The target is a HigB family toxin from a Bacteroidota type II toxin-antitoxin system: MVIITKGAIHEFVKKYPGAAGPLNDWFKKASQADWKSFASVKSTFNTVDAIGEDRYVFDIGGNNFRLIAMIHFTIRTLYIRAILTHKEYDALSRLKKLTAL

The starting binder is an antibody Fv: VH: DVQLQESGPSLVKPSQTLSLTCSVTGDSITLYFWSWIRKFPGNRLEYMGYVAQDGDTYYNPSLKSRISITRDTSKNQYYLDLNSVTTEDTATYYCANNYGTYWGQGTLVTVSA VL: DIVLTQSPATLSVTPGNSVSLSCRASQSIGNNLHWYQQKSHESPRLLIKFANQLMSGIPSRFSGSGSGTDFTLSINSVETEDFGMYFCQQIEQMPLTFGGGTKLEIK

The predicted pose of the binder on its target:
Amino acid sequence: MVIITKGAIHEFVKKYPGAAGPLNDWFKKASQADWKSFASVKSTFNTVDAIGEDRYVFDIGGNNFRLIAMIHFTIRTLYIRAILTHKEYDALSRLKKLTAL
Amino acid sequence: DVQLQESGPSLVKPSQTLSLTCSVTGDSITLYFWSWIRKFPGNRLEYMGYVAQDGDTYYNPSLKSRISITRDTSKNQYYLDLNSVTTEDTATYYCANNYGTYWGQGTLVTVSA
Amino acid sequence: DIVLTQSPATLSVTPGNSVSLSCRASQSIGNNLHWYQQKSHESPRLLIKFANQLMSGIPSRFSGSGSGTDFTLSINSVETEDFGMYFCQQIEQMPLTFGGGTKLEIK
Repeated sequence: MVIITKGAIHEFVKKYPGAAGPLNDWFKKASQADWKSFASVKSTFNTVDAIGEDRYVFDIGGNNFRLIAMIHFTIRTLYIRAILTHKEYDALSRLKKLTAL
Repeated sequence: DVQLQESGPSLVKPSQTLSLTCSVTGDSITLYFWSWIRKFPGNRLEYMGYVAQDGDTYYNPSLKSRISITRDTSKNQYYLDLNSVTTEDTATYYCANNYGTYWGQGTLVTVSA
Repeated sequence: DIVLTQSPATLSVTPGNSVSLSCRASQSIGNNLHWYQQKSHESPRLLIKFANQLMSGIPSRFSGSGSGTDFTLSINSVETEDFGMYFCQQIEQMPLTFGGGTKLEIK
């Protein structure tokens, strides 16, 4: 997949250096994948969930972090919308703001 | 499998620039954050900085005016430049990914008149 | 900078005995601690990530515990191949920092 943008990873790593390894592992797998549907995403990342509005949530470093992506399968492009701590994700989920990201 | 190899001079004179190359095989350097780490005599390790997947950098504040980390994605290499060296910069220099799973063998650089 | 204090500086052990190595952080780092082994003339090798997650290919006699400021690397039934230097590294905040190391040597 084409990933837009790598800068989001670096900005999050500046705040949370411990995320560098797990995000690196995610980035390698996602960048090398050719996903055609949510089912193929789930075959790569079995804990991924669809959250609506073409958005998907990935577990990063177990339950420590969440990556919210918008995926356009027809153009093989993934847009990083947010990278969040578990606490930040839960707060936005309770406010029903995940799809606004 | 990812492999890293440091190369460069083993002896540098004071006030000169220490320049090292890390050659990476097995994966593209655009997939990882890449770091330089050095080990002084007496077993003290210092994290020097990294280049991110987007080509942006971080430098340890203790080195920020002297250090530059760059990469060449077409050669799958990244580089360390350390300016204005003194004998206190004598160390074994390692390239590594930022996650610490891949390390080069290390290269001893001696700063001596 | 976060200071990591490792103790003891040197630990002498007879093969077959068990040991524990300590790493103490100057402030809370959660679980953001890695353990490395470095044998003579080798590069550092990542043993344990995030305080207690054993890396693939590392023998199960190695384990890690702790959180916050106090961390322990344990080796059950030390083998001759385990002698060398052990370093902790904090990954909570930049700059990343290492402990001073513990030398594990034969008694």

The site is largely helical. The heavy chain's CDR loops meet target I9, H10, V13, N24, F27 and K28, while the light chain covers target P17, G18 and P22. Binder residues are labelled heavy or light, unlabelled residues belong to the target, and each chain is numbered sequentially. All structures and outcomes here are predictions, with no measurements behind them.

What happens with heavy Q53I/light I91V? The glutamine, in CDR-H2, lies against K6 and F27. The isoleucine, in CDR-L3, touches G18 and shares a backbone hydrogen bond with it.

Prediction: The mutant ranks better and becomes the working design. Both positions keep their contacts and heavy I53 adds I9, though heavy L31 loses F27. A nonpolar side chain plausibly suits I9 and F27, but either mutation could be responsible.

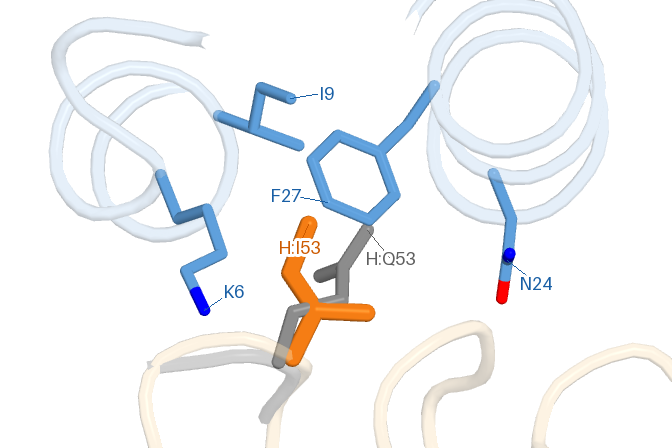
Heavy Q53I near target K6, I9, N24 and F27, with the old side chain gray, the new one orange and the target's residues blue. In every panel, a dashed line is a polar contact in that particular model; the text follows the consensus of the predictions, so the two can differ.

Does light E92Q matter? This CDR-L3 glutamate only grazes P17.

Prediction: The ranking hardly moves, and the glutamate stays. Glutamine merely brushes K15 and P17, suggesting a peripheral position.

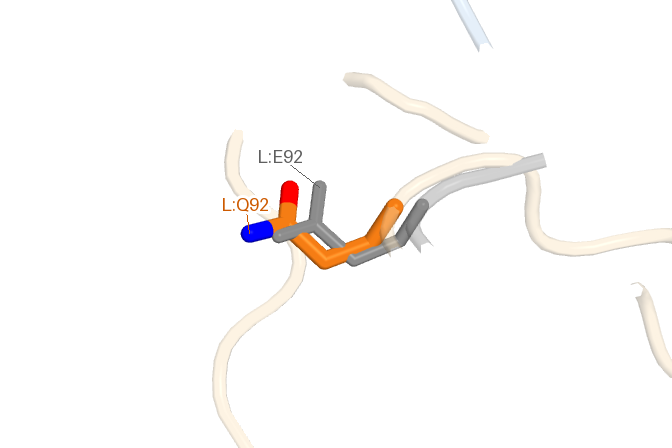
Light E92Q, with no target residue near enough to draw.

What about heavy L31M, in CDR-H1? The leucine rests on K28, and its backbone hydrogen-bonds to N24.

Prediction: The mutant ranks about level and is set aside. Methionine keeps the backbone bond and gives up K28 at no evident cost.

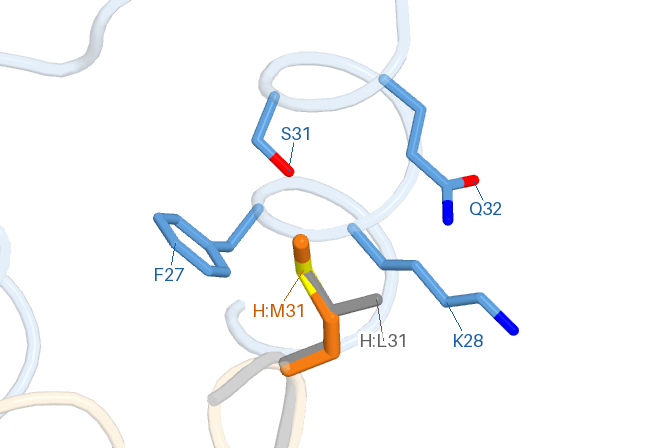
Heavy L31M beside target F27, K28, S31 and Q32.

How does heavy N98M fare? This CDR-H3 asparagine scarcely reaches A20.

Prediction: It is a better predicted binder and is carried forward. Methionine settles against V13 and A20, probably because its longer, nonpolar side chain covers a hydrophobic patch that asparagine could not.

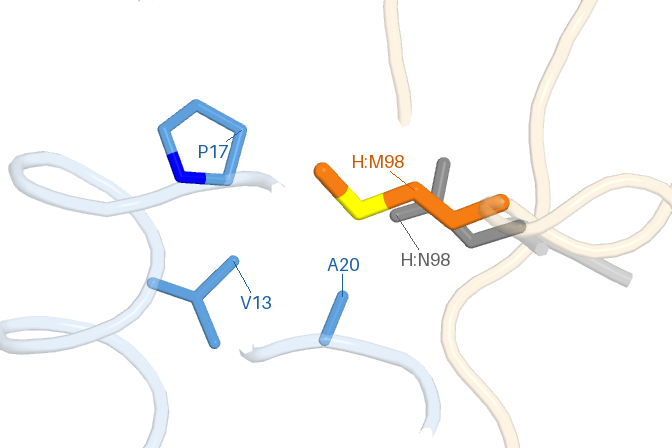
Heavy N98M with target V13, P17 and A20.

What does light E92Q do in this new background, where the glutamate skims K15 and P17?

Prediction: The score is essentially unchanged, and the mutation is dropped. Glutamine makes the same faint contacts, so the charge seems unimportant.

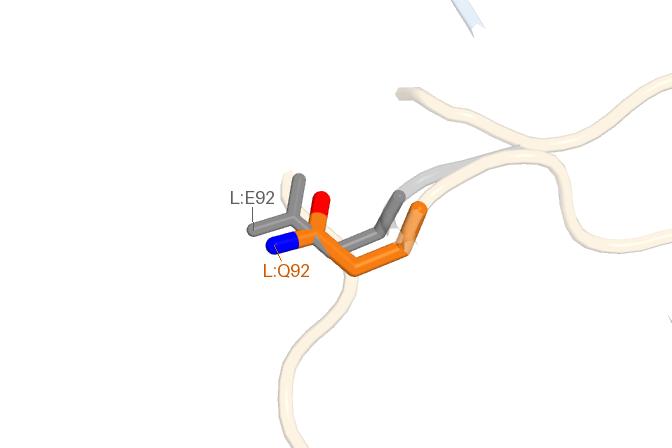
Light E92Q, with no target residue within drawing range.

What comes of heavy L31Y/light M94L? The leucine contacts N24 and K28, and the CDR-L3 methionine touches P17.

Prediction: The pair ranks about the same and is not kept. Tyrosine adds F27, S31 and Q32, and light L94 adds K14, while heavy Y99 loses N24. A broader footprint need not improve predicted binding.

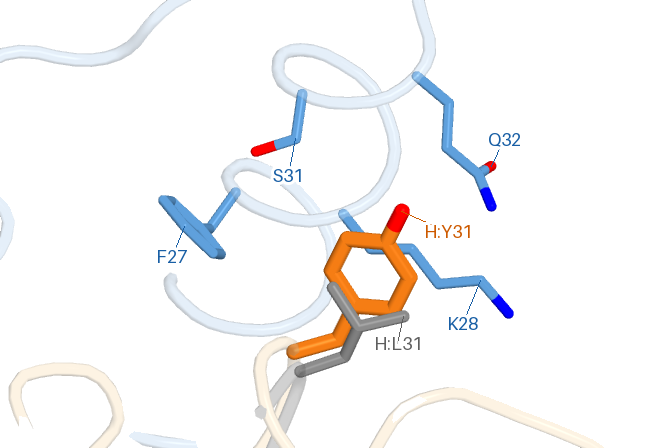
Heavy L31Y beside target F27, K28, S31 and Q32.

How does light V91M compare? The valine sits against G18 and bonds to it backbone to backbone.

Prediction: It roughly ties, so valine remains. Methionine preserves the bond and leans on P17, while light F50 loses G18. A longer nonpolar side chain appears tolerable.

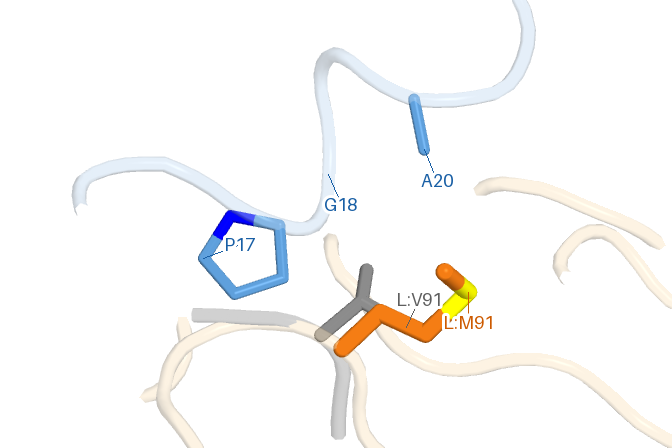
Light V91M near target P17, G18 and A20.

What follows from heavy I53R/light N32T? The isoleucine contacts K6, I9 and F27, and the CDR-L1 asparagine grazes G18.

Prediction: This mutant ranks far worse. Arginine retains only F27, and threonine has no stable partner. Contacts appear elsewhere, but the hydrogen bonds from heavy L31 and F33 to N24 and from heavy Y32 to K28 vanish. A positive charge beside K6 and nonpolar I9 is a likely cause, though it is not tested alone.

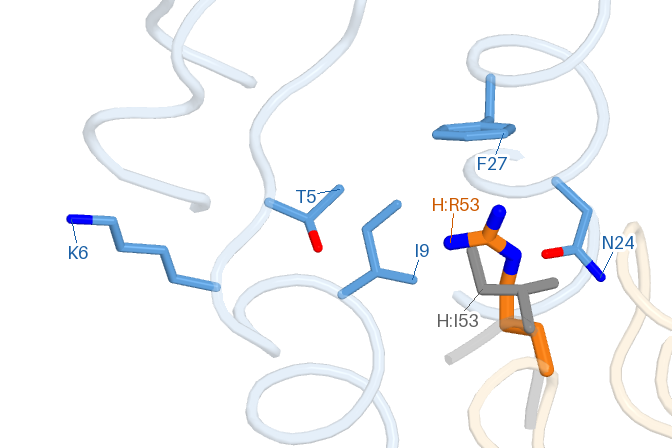
Heavy I53R among target T5, K6, I9, N24 and F27.

Where does heavy D54Y/Y99R land? The CDR-H2 aspartate touches K6, G7 and H10, hydrogen-bonding to the histidine. The CDR-H3 tyrosine lies over G21 and N24.

Prediction: It is far inferior by the score. Heavy Y54 meets T5 and K6 without the H10 bond, and heavy I53 loses I9. Heavy R99 keeps G21 and forms a salt bridge with D25, which apparently cannot offset what the pair disrupts.

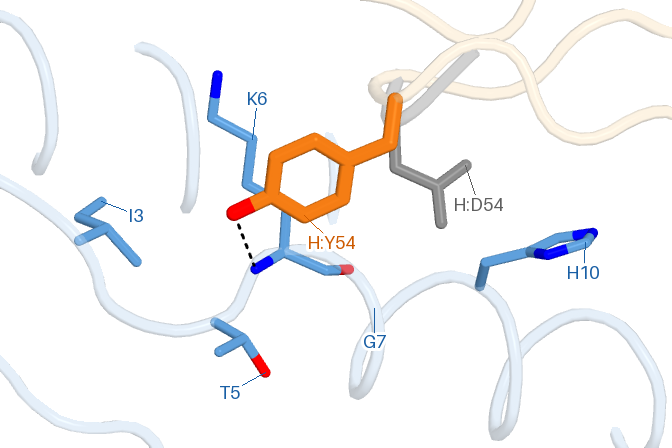
Heavy D54Y with target I3, T5, K6, G7 and H10.

And heavy D54Q alone, replacing that same partner of K6, G7 and H10?

Prediction: It ranks worse. Glutamine still bonds to H10 but leaves K6 and G7, while heavy I53 loses I9 and heavy Y99 loses N24. The shorter, negative aspartate may fit better beside the lysine.

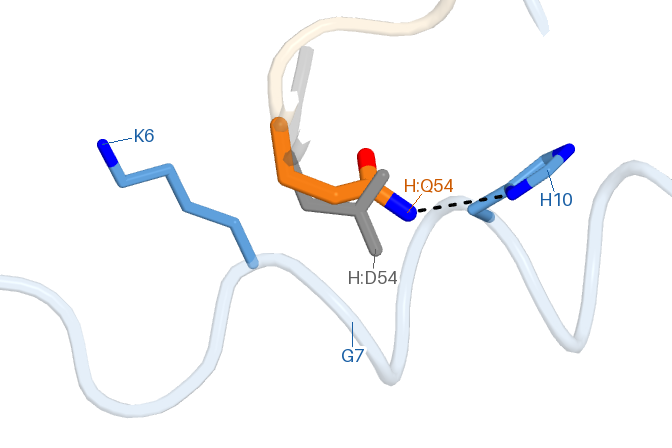
Heavy D54Q near target K6, G7 and H10.

What is the effect of heavy D56W/Y99R? This CDR-H2 aspartate touches H10, and the tyrosine covers G21 and N24.

Prediction: The result is a poorer predicted binder. Tryptophan reaches H10 and K14, and arginine again pairs with D25, but heavy F33 and Y50 both lose H10. The bulky ring may displace them, although the arginine, shared by two inferior mutants, is also suspect.

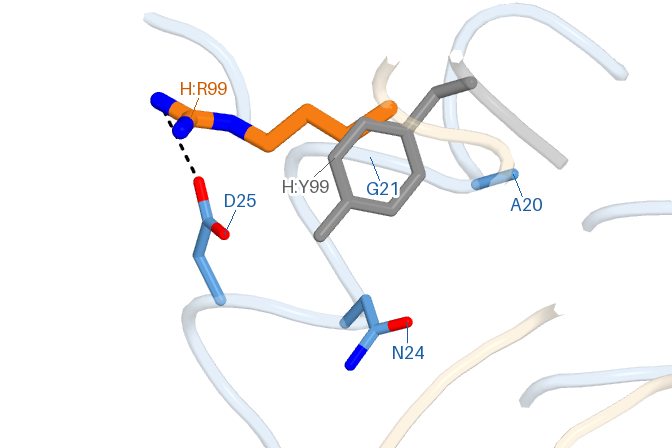
Heavy Y99R beside target A20, G21, N24 and D25.

Does light L96V change anything? This CDR-L3 leucine rests against P17.

Prediction: The ranking holds steady, and leucine is retained. Valine also reaches P17, so the shorter side chain seems sufficient.

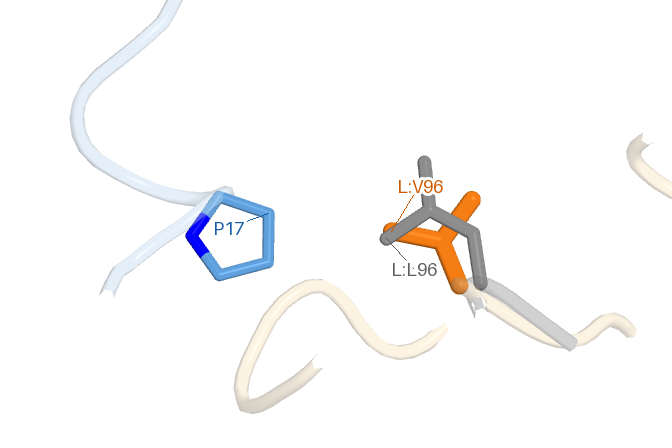
Light L96V next to target P17.

What of light V91Q, at the valine that touches and hydrogen-bonds to G18?

Prediction: It is inferior by the score. The backbone bond survives, but packing against G18 disappears here and at light F50, and heavy M98 loses V13. A new salt bridge from heavy D56 to K14 does not rescue it. Since methionine is tolerated, polarity is a likelier problem than length.

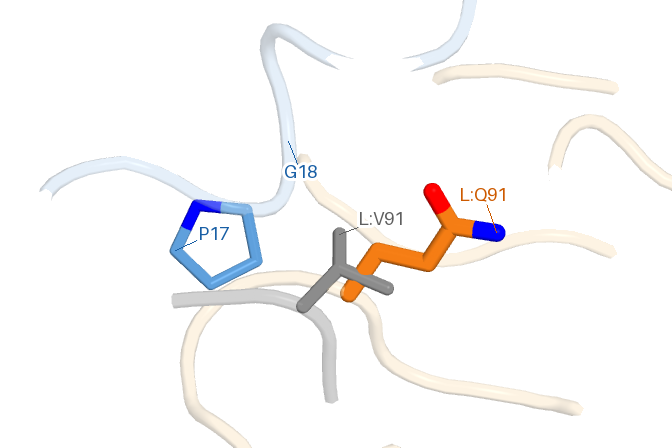
Light V91Q with target P17 and G18.

How does heavy L31H do? The leucine lies against K28, with its backbone bonded to N24.

Prediction: It ranks worse. Histidine keeps the bond and loses K28, but methionine does likewise without penalty, so the contacts do not explain this result.

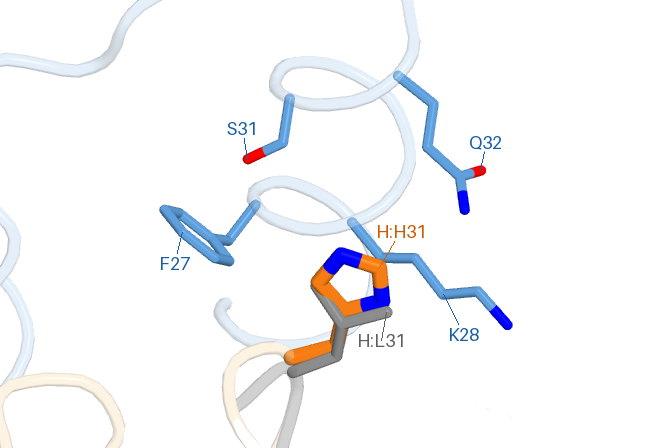
Heavy L31H beside target F27, K28, S31 and Q32.

What happens with heavy D27S? This CDR-H1 aspartate forms a salt bridge with K28.

Prediction: The mutant scores about the same and is not adopted. Serine makes no lasting contact. The bridge may contribute little, as is common when water competes for surface charges.

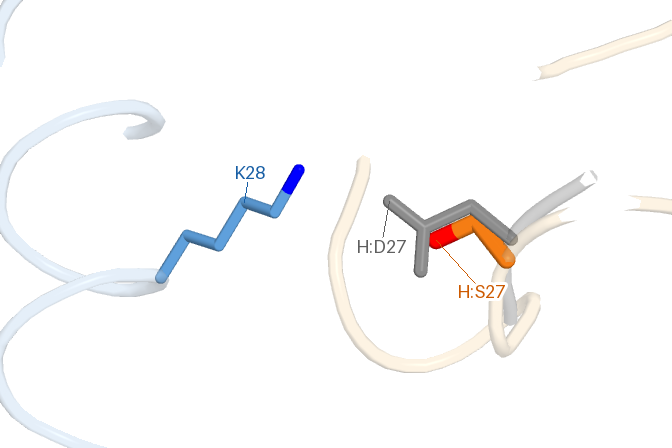
Heavy D27S near target K28.

How does heavy A52I/light M94L turn out? The CDR-H2 alanine touches H10, and the methionine touches P17.

Prediction: It is superior by the score and becomes the working design. Isoleucine keeps H10, and leucine spans K14 and P17. Heavy F33 trades H10 and V13 for A20 and N24, heavy Y50 gains V13, and heavy I53 loses K6. Light M94L brought no gain in its earlier pairing, which hints that the larger heavy I52 drives a useful repacking, but neither mutation is isolated.

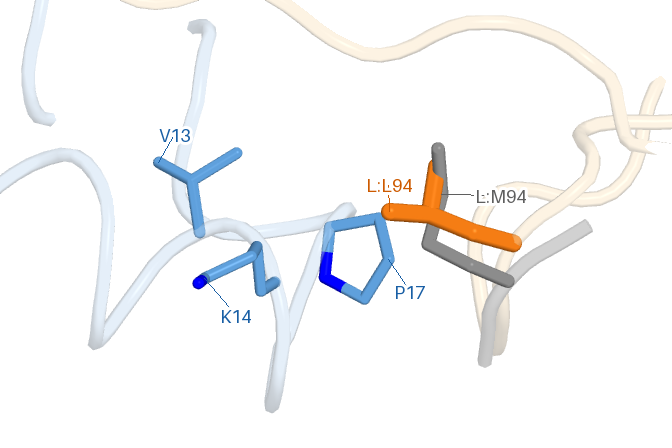
Light M94L with target V13, K14 and P17.

What results from heavy F33V/light L94Y? The CDR-H1 phenylalanine contacts I9, A20, L23 and N24, bonding to N24 through its backbone. The leucine contacts K14 and P17.

Prediction: This is a far poorer predicted binder. It cannot be placed reliably on the target, so its contacts are unknown. Losing the central ring could leave a cavity, though the tyrosine may also contribute.

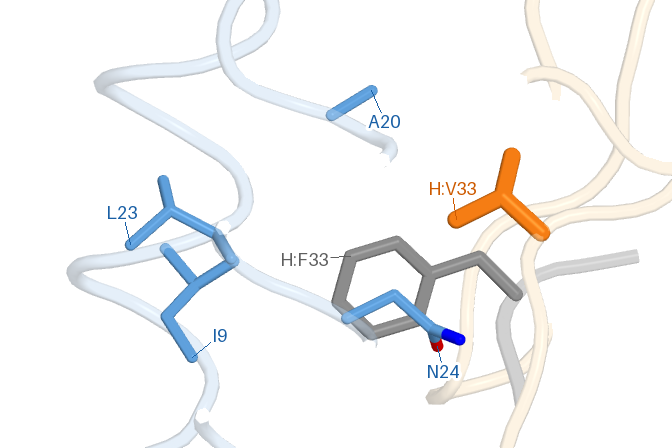
Heavy F33V among target I9, A20, L23 and N24.

Where does heavy D27H/D54Q rank? Heavy D27 pairs with K28, and heavy D54 now only brushes T5.

Prediction: It ranks far worse. Histidine loses the bridge and just grazes Q32, while glutamine meets K6. Heavy F33 regains H10 and V13, but heavy L31 loses its N24 bond and heavy Y32 lets go of K28. Heavy D54Q was unfavorable earlier and heavy D27S neutral, so the missing bridge alone is an unlikely explanation.

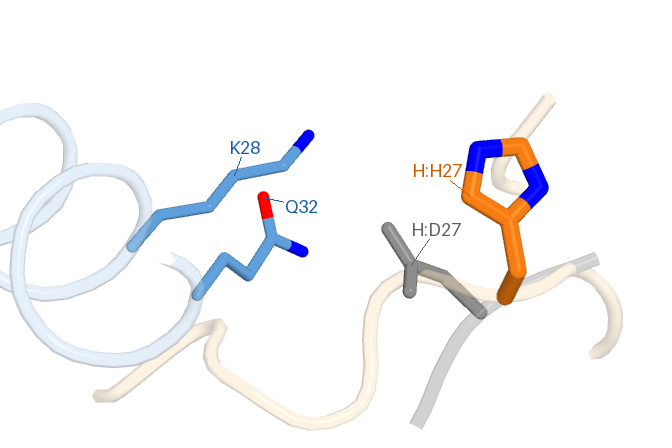
Heavy D27H near target K28 and Q32.

The best design carries heavy A52I/Q53I/N98M and light I91V/M94L. It ranks far better than the start and has a confidently modelled interface: VH: DVQLQESGPSLVKPSQTLSLTCSVTGDSITLYFWSWIRKFPGNRLEYMGYVIIDGDTYYNPSLKSRISITRDTSKNQYYLDLNSVTTEDTATYYCANMYGTYWGQGTLVTVSA VL: DIVLTQSPATLSVTPGNSVSLSCRASQSIGNNLHWYQQKSHESPRLLIKFANQLMSGIPSRFSGSGSGTDFTLSINSVETEDFGMYFCQQVEQLPLTFGGGTKLEIK

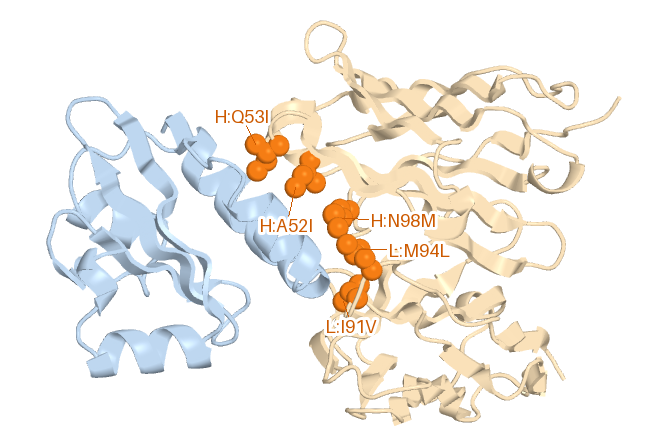
The final complex, with the target pale blue, the binder pale orange and the side chains that differ from the start as orange spheres.

Against this target, the predictions favor nonpolar side chains on the helical surface: isoleucine at heavy 52 beside H10, isoleucine at heavy 53 against I9 and F27, and methionine at heavy 98 by A20. Aliphatic residues at light 91, 94 and 96 suit P17 and G18. Of the adopted mutations, only heavy N98M shows its benefit alone. The predictions also favor keeping aromatic heavy F33, Y50 and Y99, the short acidic heavy D54, and the hydrogen bonds to H10, G18, N24 and K28.

They argue against glutamine at light 91 or heavy 54 and histidine at heavy 31. Paired mutants also cast doubt on arginine at heavy 53 or 99, large rings at heavy 54 or 56, and a small residue at heavy 33. New salt bridges bring no predicted gain in mutants that also lose established packing.